Researcher: The target is 5-formyltetrahydrofolate cyclo-ligase from Petrotogaceae.

Target sequence: MTKEEIRREILKKRINLKPQFYEQYSKEIIKKVLLILQDLDYKSIALYYPIKNEVNTLPLIEKLLKESKEVYLPKLIGKKMFMSRLHSLDLLKANKYKIPEPINNDFSSQIDIYIIPAIAYDLRKYRIGYGGGYYDNYFIENKKTLLIGIIFDFQLVNYFEENENDIKVDIVITEKRIIQ

Starting binder: MMTKEELERQIFSKFYFVSRAVSDEVQQILEPLFFKVREGGDIEELEEFLDLLRRIDEELDKR

In silico complex, binder last:
Amino acid sequence: MTKEEIRREILKKRINLKPQFYEQYSKEIIKKVLLILQDLDYKSIALYYPIKNEVNTLPLIEKLLKESKEVYLPKLIGKKMFMSRLHSLDLLKANKYKIPEPINNDFSSQIDIYIIPAIAYDLRKYRIGYGGGYYDNYFIENKKTLLIGIIFDFQLVNYFEENENDIKVDIVITEKRIIQ
Amino acid sequence: MMTKEELERQIFSKFYFVSRAVSDEVQQILEPLFFKVREGGDIEELEEFLDLLRRIDEELDKR
Repeated sequence: MTKEEIRREILKKRINLKPQFYEQYSKEIIKKVLLILQDLDYKSIALYYPIKNEVNTLPLIEKLLKESKEVYLPKLIGKKMFMSRLHSLDLLKANKYKIPEPINNDFSSQIDIYIIPAIAYDLRKYRIGYGGGYYDNYFIENKKTLLIGIIFDFQLVNYFEENENDIKVDIVITEKRIIQ
Repeated sequence: MMTKEELERQIFSKFYFVSRAVSDEVQQILEPLFFKVREGGDIEELEEFLDLLRRIDEELDKR
């Protein structure tokens, strides 16, 4: 399958995931993320606001804020993505794509852990994103620290032909497994 | 000049984000066009659809 065929097939499956399974599998993934995070010494972490049935990070974001971690979410300015400080889930403003973003422009290029969304990963942990190059371009200018990819297990594919600039993450987590 | 694969990638990306911000009526127009690309539209059809998506994206900037 080509990357484009993977994107279309997997997005269709994810959008059609029934709400009961979406909530159940998201909880299982977040539990595994928390187990990994508790063993790490970190101050700052970037996540994402879930859209179109992406793994539900909102409970994780809320927990991290309560633990006084520095939480960052993406903010789009033109064609470029920045990581902006989030102080509360009440302090969000939707962008032109109706994606919630932090209301401020307190950007950081020094972030200890990234939890990033994807369309797919293969078993080698190469990422298929949404095709816009936002994370790919972000990591040209920002240090790749610890990258954690979270997807539902059906978004895990056996293999695809990567290109030279595709992101490989350090850990992939699904409701069924952790790939390190 | 873009390859067909690059056009399909940009169409997917633009559709994924733009479709979130358009009305249901516009979405119903865009979805059949997006599925036509999936069925292997020629280069000219892909370029026309990408141009349409880019124009919609630019209109979202004006809001």

Every structure and binding effect here is a computational prediction, not a measurement.

The first variant carries the binder mutations R9->K and I56->A. R9 rests against the target's G131 and hydrogen-bonds to its backbone, while I56 has no lasting target contact. What happens?

Modeller: The variant is level by the score, so the starting design remains the incumbent, the best so far. K9 touches the target's E4 and G131, lacks the hydrogen bond and sits near the positive R7. That bond appears dispensable.

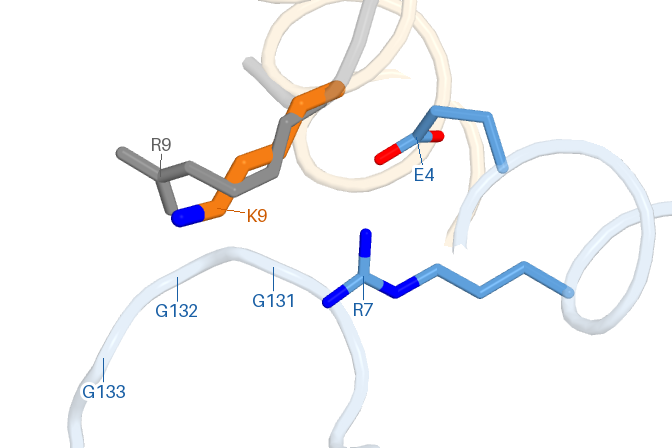
Binder mutation R9->K near target E4, R7 and G131, with the old side chain gray, the new one orange and target residues blue. Each close-up shows one of several predicted models, with close polar atoms joined by dashes; some don't hold up in repeat predictions, and the text doesn't count them.

Researcher: What about D57->Y with L60->W, in helix 3? Both old residues touch the target's K96 and Y97, with D57 making a salt bridge to the first and a hydrogen bond to the second.

Modeller: The pair is predicted to destabilize the complex greatly and is dropped. No reliable bound arrangement emerges. The lost salt bridge or the added bulk could be responsible.

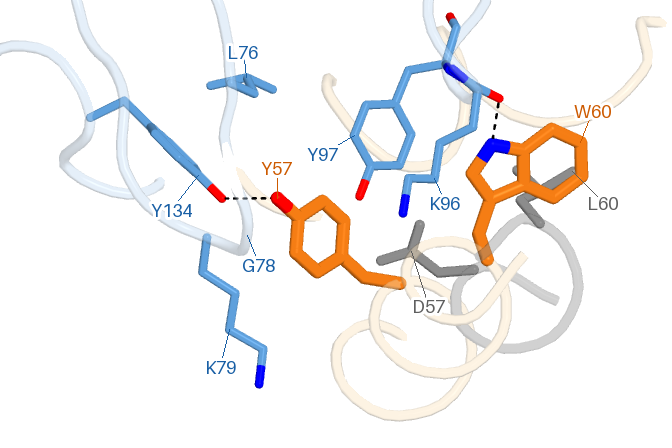
Binder mutations D57->Y and L60->W near target K96, Y97 and Y134.

Researcher: In helix 1, E8 touches the target's E4, and F17 lies against its Y97, I99, Y130 and Y134. How do E8->L and F17->L fare?

Modeller: The variant is about as likely to bind, by the model, and the incumbent stays. L8 still touches E4, L17 keeps only Y97, and binder Y16 gains a hydrogen bond to target E54. A smaller hydrophobic residue seems adequate at 17, at least in this pairing.

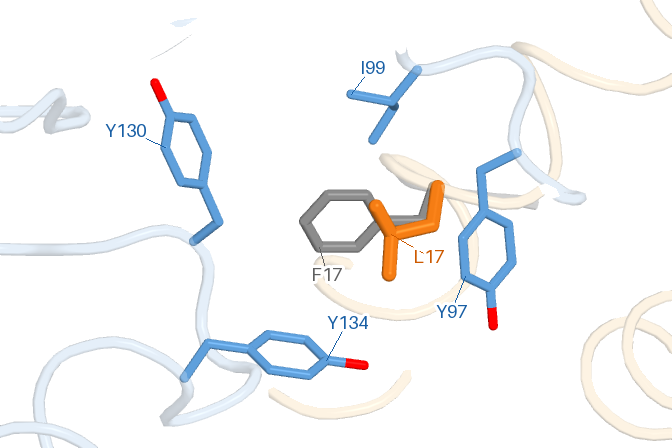
Binder mutation F17->L among target Y97, I99, Y130 and Y134.

Researcher: And S13->N alone? The serine sits against target G131 and hydrogen-bonds to the backbone of G132.

Modeller: Predicted stability is much the same, so S13 stays. N13 touches both glycines and bonds to the backbone of target Y130 instead, while binder F17 and L60 lose contact with target Y134 and K96, respectively. One bond to the backbone probably substitutes for another.

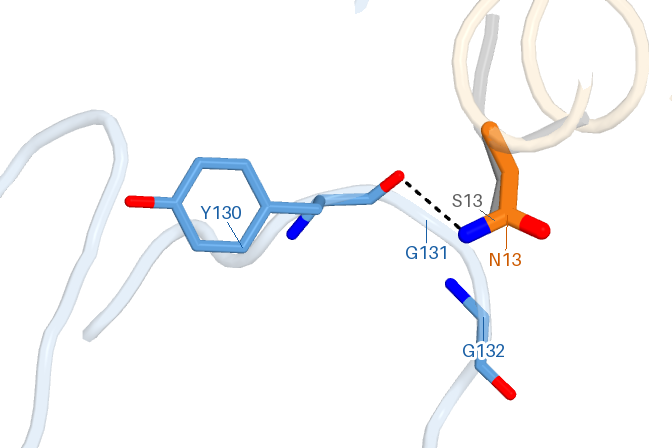
Binder mutation S13->N beside target Y130, G131 and G132.

Researcher: Next come F12->V and R38->H. F12 nestles among the target's R7, L11, I119 and Y130, while R38, in helix 2, lies against its like-charged R8.

Modeller: This variant is inferior by the score and is set aside. V12 reaches only R7, and H38 still touches R8. Binder Y16 loses target L11 and R14, and binder F17 loses Y130, although the binder's S13, Y16 and F35 pick up other contacts. Valine probably underfills the space the ring occupies, but the histidine's share is unknown.

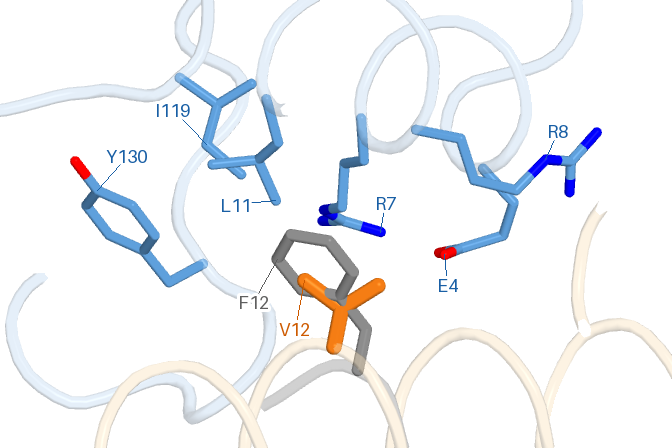
Binder mutation F12->V among target R7, L11, I119 and Y130.

Researcher: Suppose that same phenylalanine changes by F12->Y, along with L60->K, whose leucine touches target K96 and Y97.

Modeller: The design becomes far less likely to bind, by the model, and neither mutation is kept. Its placement is too uncertain to read contacts. A hydroxyl may be costly to bury near L11 and I119, or the lysine may repel K96.

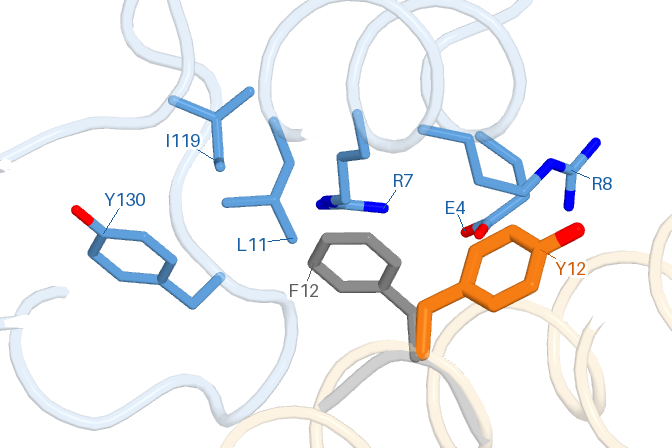
Binder mutation F12->Y, overlaid on the incumbent's pose, with target R7, L11, I119 and Y130.

Researcher: What do E8->M and F17->S do? They replace the glutamate touching target E4 and the ring among target Y97, I99, Y130 and Y134.

Modeller: They are predicted to destabilize the complex severely, so the incumbent holds. There is no dependable structure to inspect. Since leucines are tolerated at both positions, I suspect that small, polar serine leaves the hydrophobic patch uncovered, though methionine cannot be cleared.

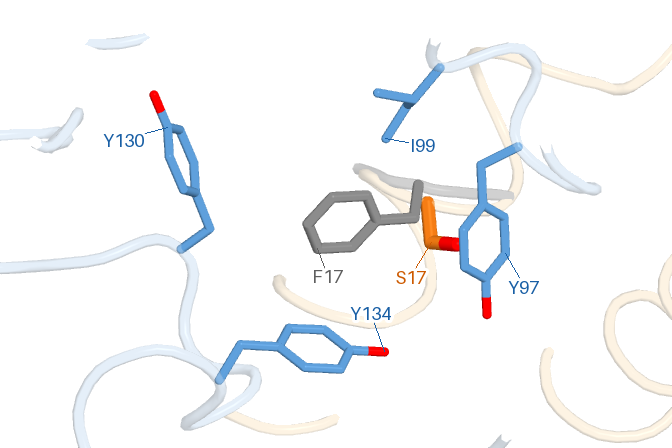
Binder mutation F17->S, overlaid on the incumbent's pose, with target Y97, I99, Y130 and Y134.

Researcher: Now R9->K returns with R20->N. R9 bonds to the backbone of target G131. R20 touches target I51, Y97 and K98, bonding to the backbones of the latter two.

Modeller: This variant is superior by the score and becomes the incumbent. K9 touches target E4 and G131, while N20 keeps I51 and the bond to Y97. Binder F15, Y16 and F35 gain contacts with target L11, E54 and K12, respectively, and binder F17 loses Y130. R9->K changes little in its earlier pairing, which points toward N20 without isolating it. A short, neutral amide may suit this lysine-flanked site better than arginine.

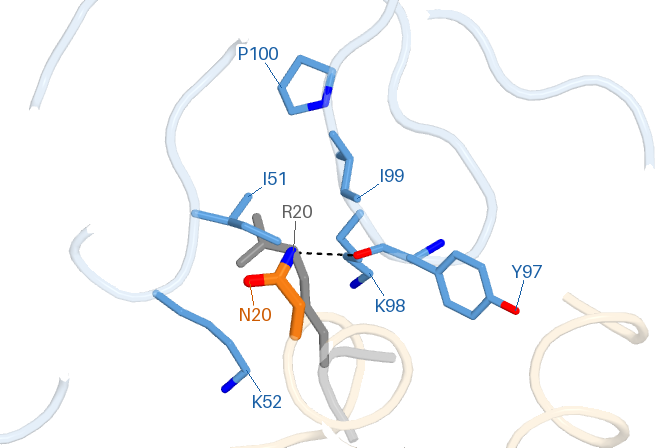
Binder mutation R20->N near target I51, K52, Y97 and K98.

Researcher: On that design, what follows from A21->G and S23->E? A21 touches target Y97, and S23, in the following loop, has no consistent partner.

Modeller: Together they are predicted to stabilize the complex, and both carry forward. G21 makes a backbone-to-backbone hydrogen bond with Y97, E23 grazes target K98, and binder R38 gains a bond to the backbone of target E4. Glycine may let the main chains approach, and glutamate may add some attraction to the lysine.

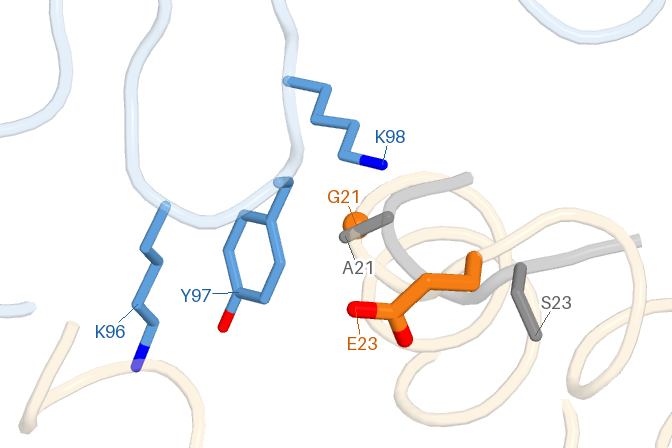
Binder mutations A21->G and S23->E beside target K96, Y97 and K98.

Researcher: How about R38->M? The arginine now has that hydrogen bond and a salt bridge with target E4, and still lies against target R8.

Modeller: The variant is more likely to bind, by the model, and takes over as incumbent. M38 keeps only the contact with R8. Relief from charge repulsion plausibly outweighs the lost bonds, with methionine able to lie along the arginine's hydrocarbon stem.

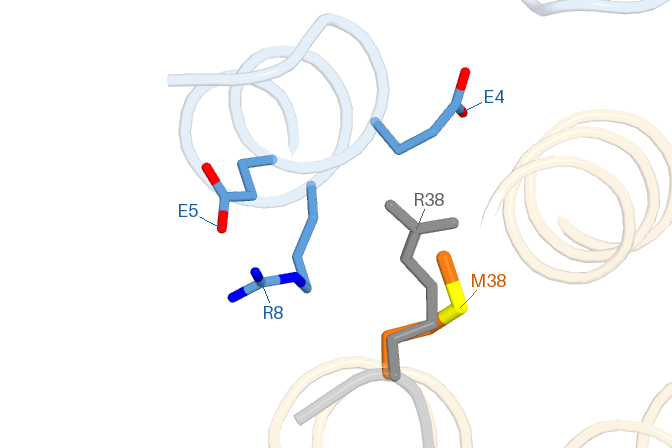
Binder mutation R38->M near target E4, E5 and R8.

Researcher: Consider Y16->K with M38->D. Y16 touches the target's L11, I51, K52 and Y130 and hydrogen-bonds to R14, E54 and Y130. M38 rests on target R8.

Modeller: The result is far inferior by the score and is discarded. The model cannot place this binder with confidence. Lysine would give up the ring's broad contacts and bring positive charge near R14 and K52, although aspartate, a poor helix former, could also contribute.

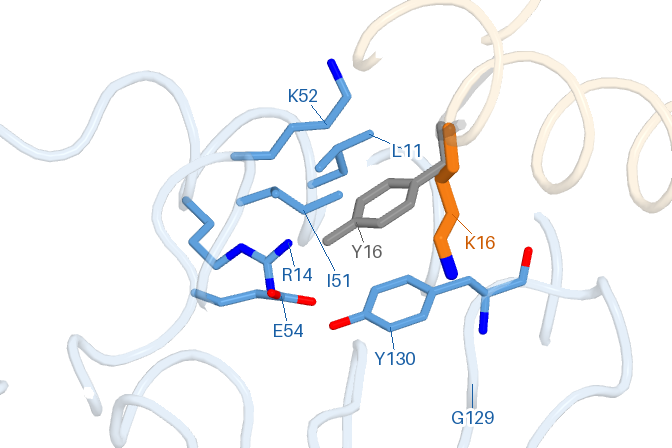
Binder mutation Y16->K, overlaid on the incumbent's pose, with target L11, R14, I51, K52, E54 and Y130.

Researcher: And N20->D with L60->Q? N20 touches target I51 and bonds to the backbone of Y97, a residue that L60 also touches.

Modeller: These are predicted to destabilize the complex, so the incumbent stands. D20 trades its predecessor's contacts for a salt bridge with target K52, and Q60 touches target K96 and Y97. Contacts shift along helix 1, with binder S13 bonding to target Y130 instead of G132. Aspartate's side chain cannot donate a hydrogen bond as asparagine's can, which may matter, but the mutations are not separated.

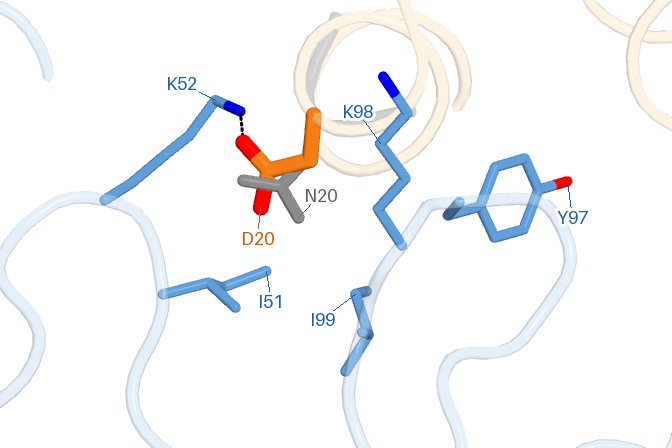
Binder mutation N20->D near target I51, K52 and Y97.

Researcher: What of V22->L and M38->S? The backbone of V22, in the loop, hydrogen-bonds to target K98, and M38 meets target R8.

Modeller: By the score it is roughly a tie, and neither is adopted. L22 only brushes K98, while S38 still touches R8. Binder E8 gains a salt bridge to R8 as binder E39 loses contact with it. Position 38 may need neutrality more than it needs methionine itself.

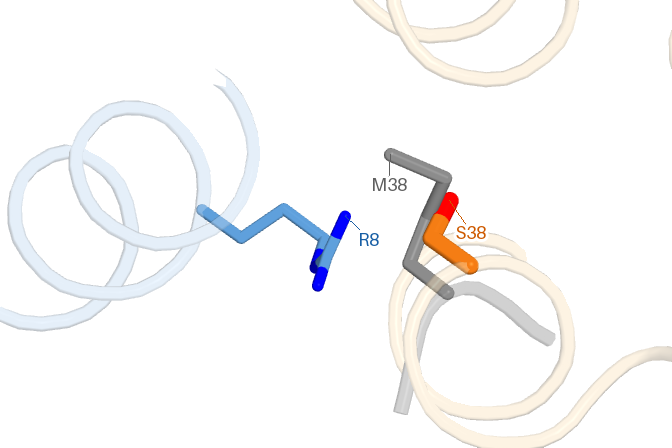
Binder mutation M38->S beside target R8.

Researcher: Binder E39 touches target R8 and forms a salt bridge with K12, but sits near the target's negative E9. What does E39->L do?

Modeller: It leaves predicted stability about where it is, so E39 stays. L39 touches R8, and the backbone of binder M38 gains a hydrogen bond to that arginine. Losing an attraction and a repulsion together may cancel out.

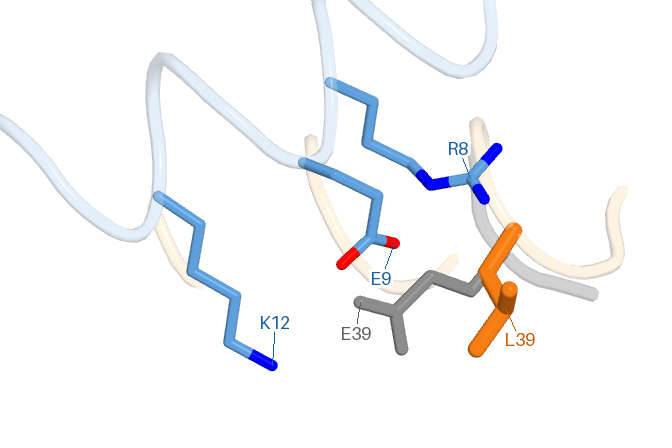
Binder mutation E39->L near target R8, E9 and K12.

Researcher: Then take F12->R with F35->L. F12 sits among target R7, L11, I119 and Y130, and F35, in helix 2, covers target R8, L11, K12 and I15.

Modeller: This variant is much less likely to bind, by the model, and is not kept. R12 forms a salt bridge with target E4 but lies against the positive R7 and loses the ring's other partners. L35 makes no lasting contact. Binder E8 and K9 lose E4, and binder Y16 loses its bond to Y130. A salt bridge apparently cannot repay so much lost hydrophobic contact.

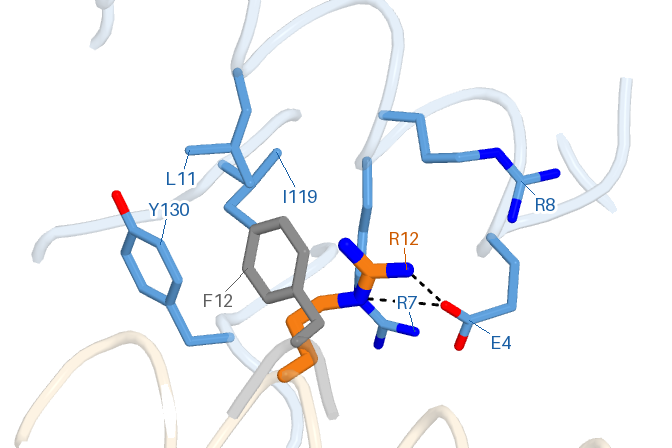
Binder mutation F12->R among target E4, R7, L11, I119 and Y130.

Researcher: Which design is best overall?

Modeller: The incumbent carrying R9->K, R20->N, A21->G, S23->E and R38->M. It is far superior to the start by the score, and its interface is predicted with confidence.

Final binder: MMTKEELEKQIFSKFYFVSNGVEDEVQQILEPLFFKVMEGGDIEELEEFLDLLRRIDEELDKR

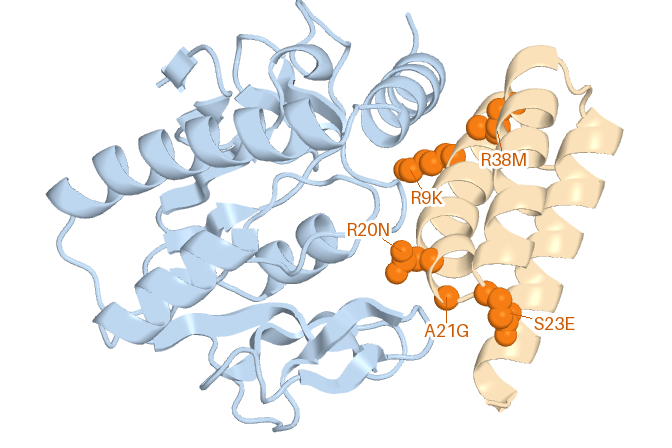
The whole final complex, with the target pale blue, the binder pale orange and side chains that differ from the start as orange spheres.

Researcher: So what does this target want from a binder?

Modeller: The predictions favor a hydrophobic face on helix 1: F12 against target L11, I119 and Y130, Y16 combining ring contacts with hydrogen bonds, and phenylalanine or leucine at 17 against target Y97. They favor compact, neutral residues that bond to the target's backbone, namely serine or asparagine at 13, asparagine at 20 and glycine at 21, accompanied by E23. On helix 2, they favor F35 over target L11 and I15, and an uncharged residue such as methionine at 38, facing target R8. On helix 3, they favor keeping D57 and L60 beside target K96 and Y97. Binder positions 8, 9 and 39 look more forgiving.

The predictions argue against arginine at 38. Less certainly, because these mutations come in pairs, they argue against smaller or more polar residues at 12, lysine at 16, serine at 17, aspartate at 20, and bulky aromatics at 57 and 60.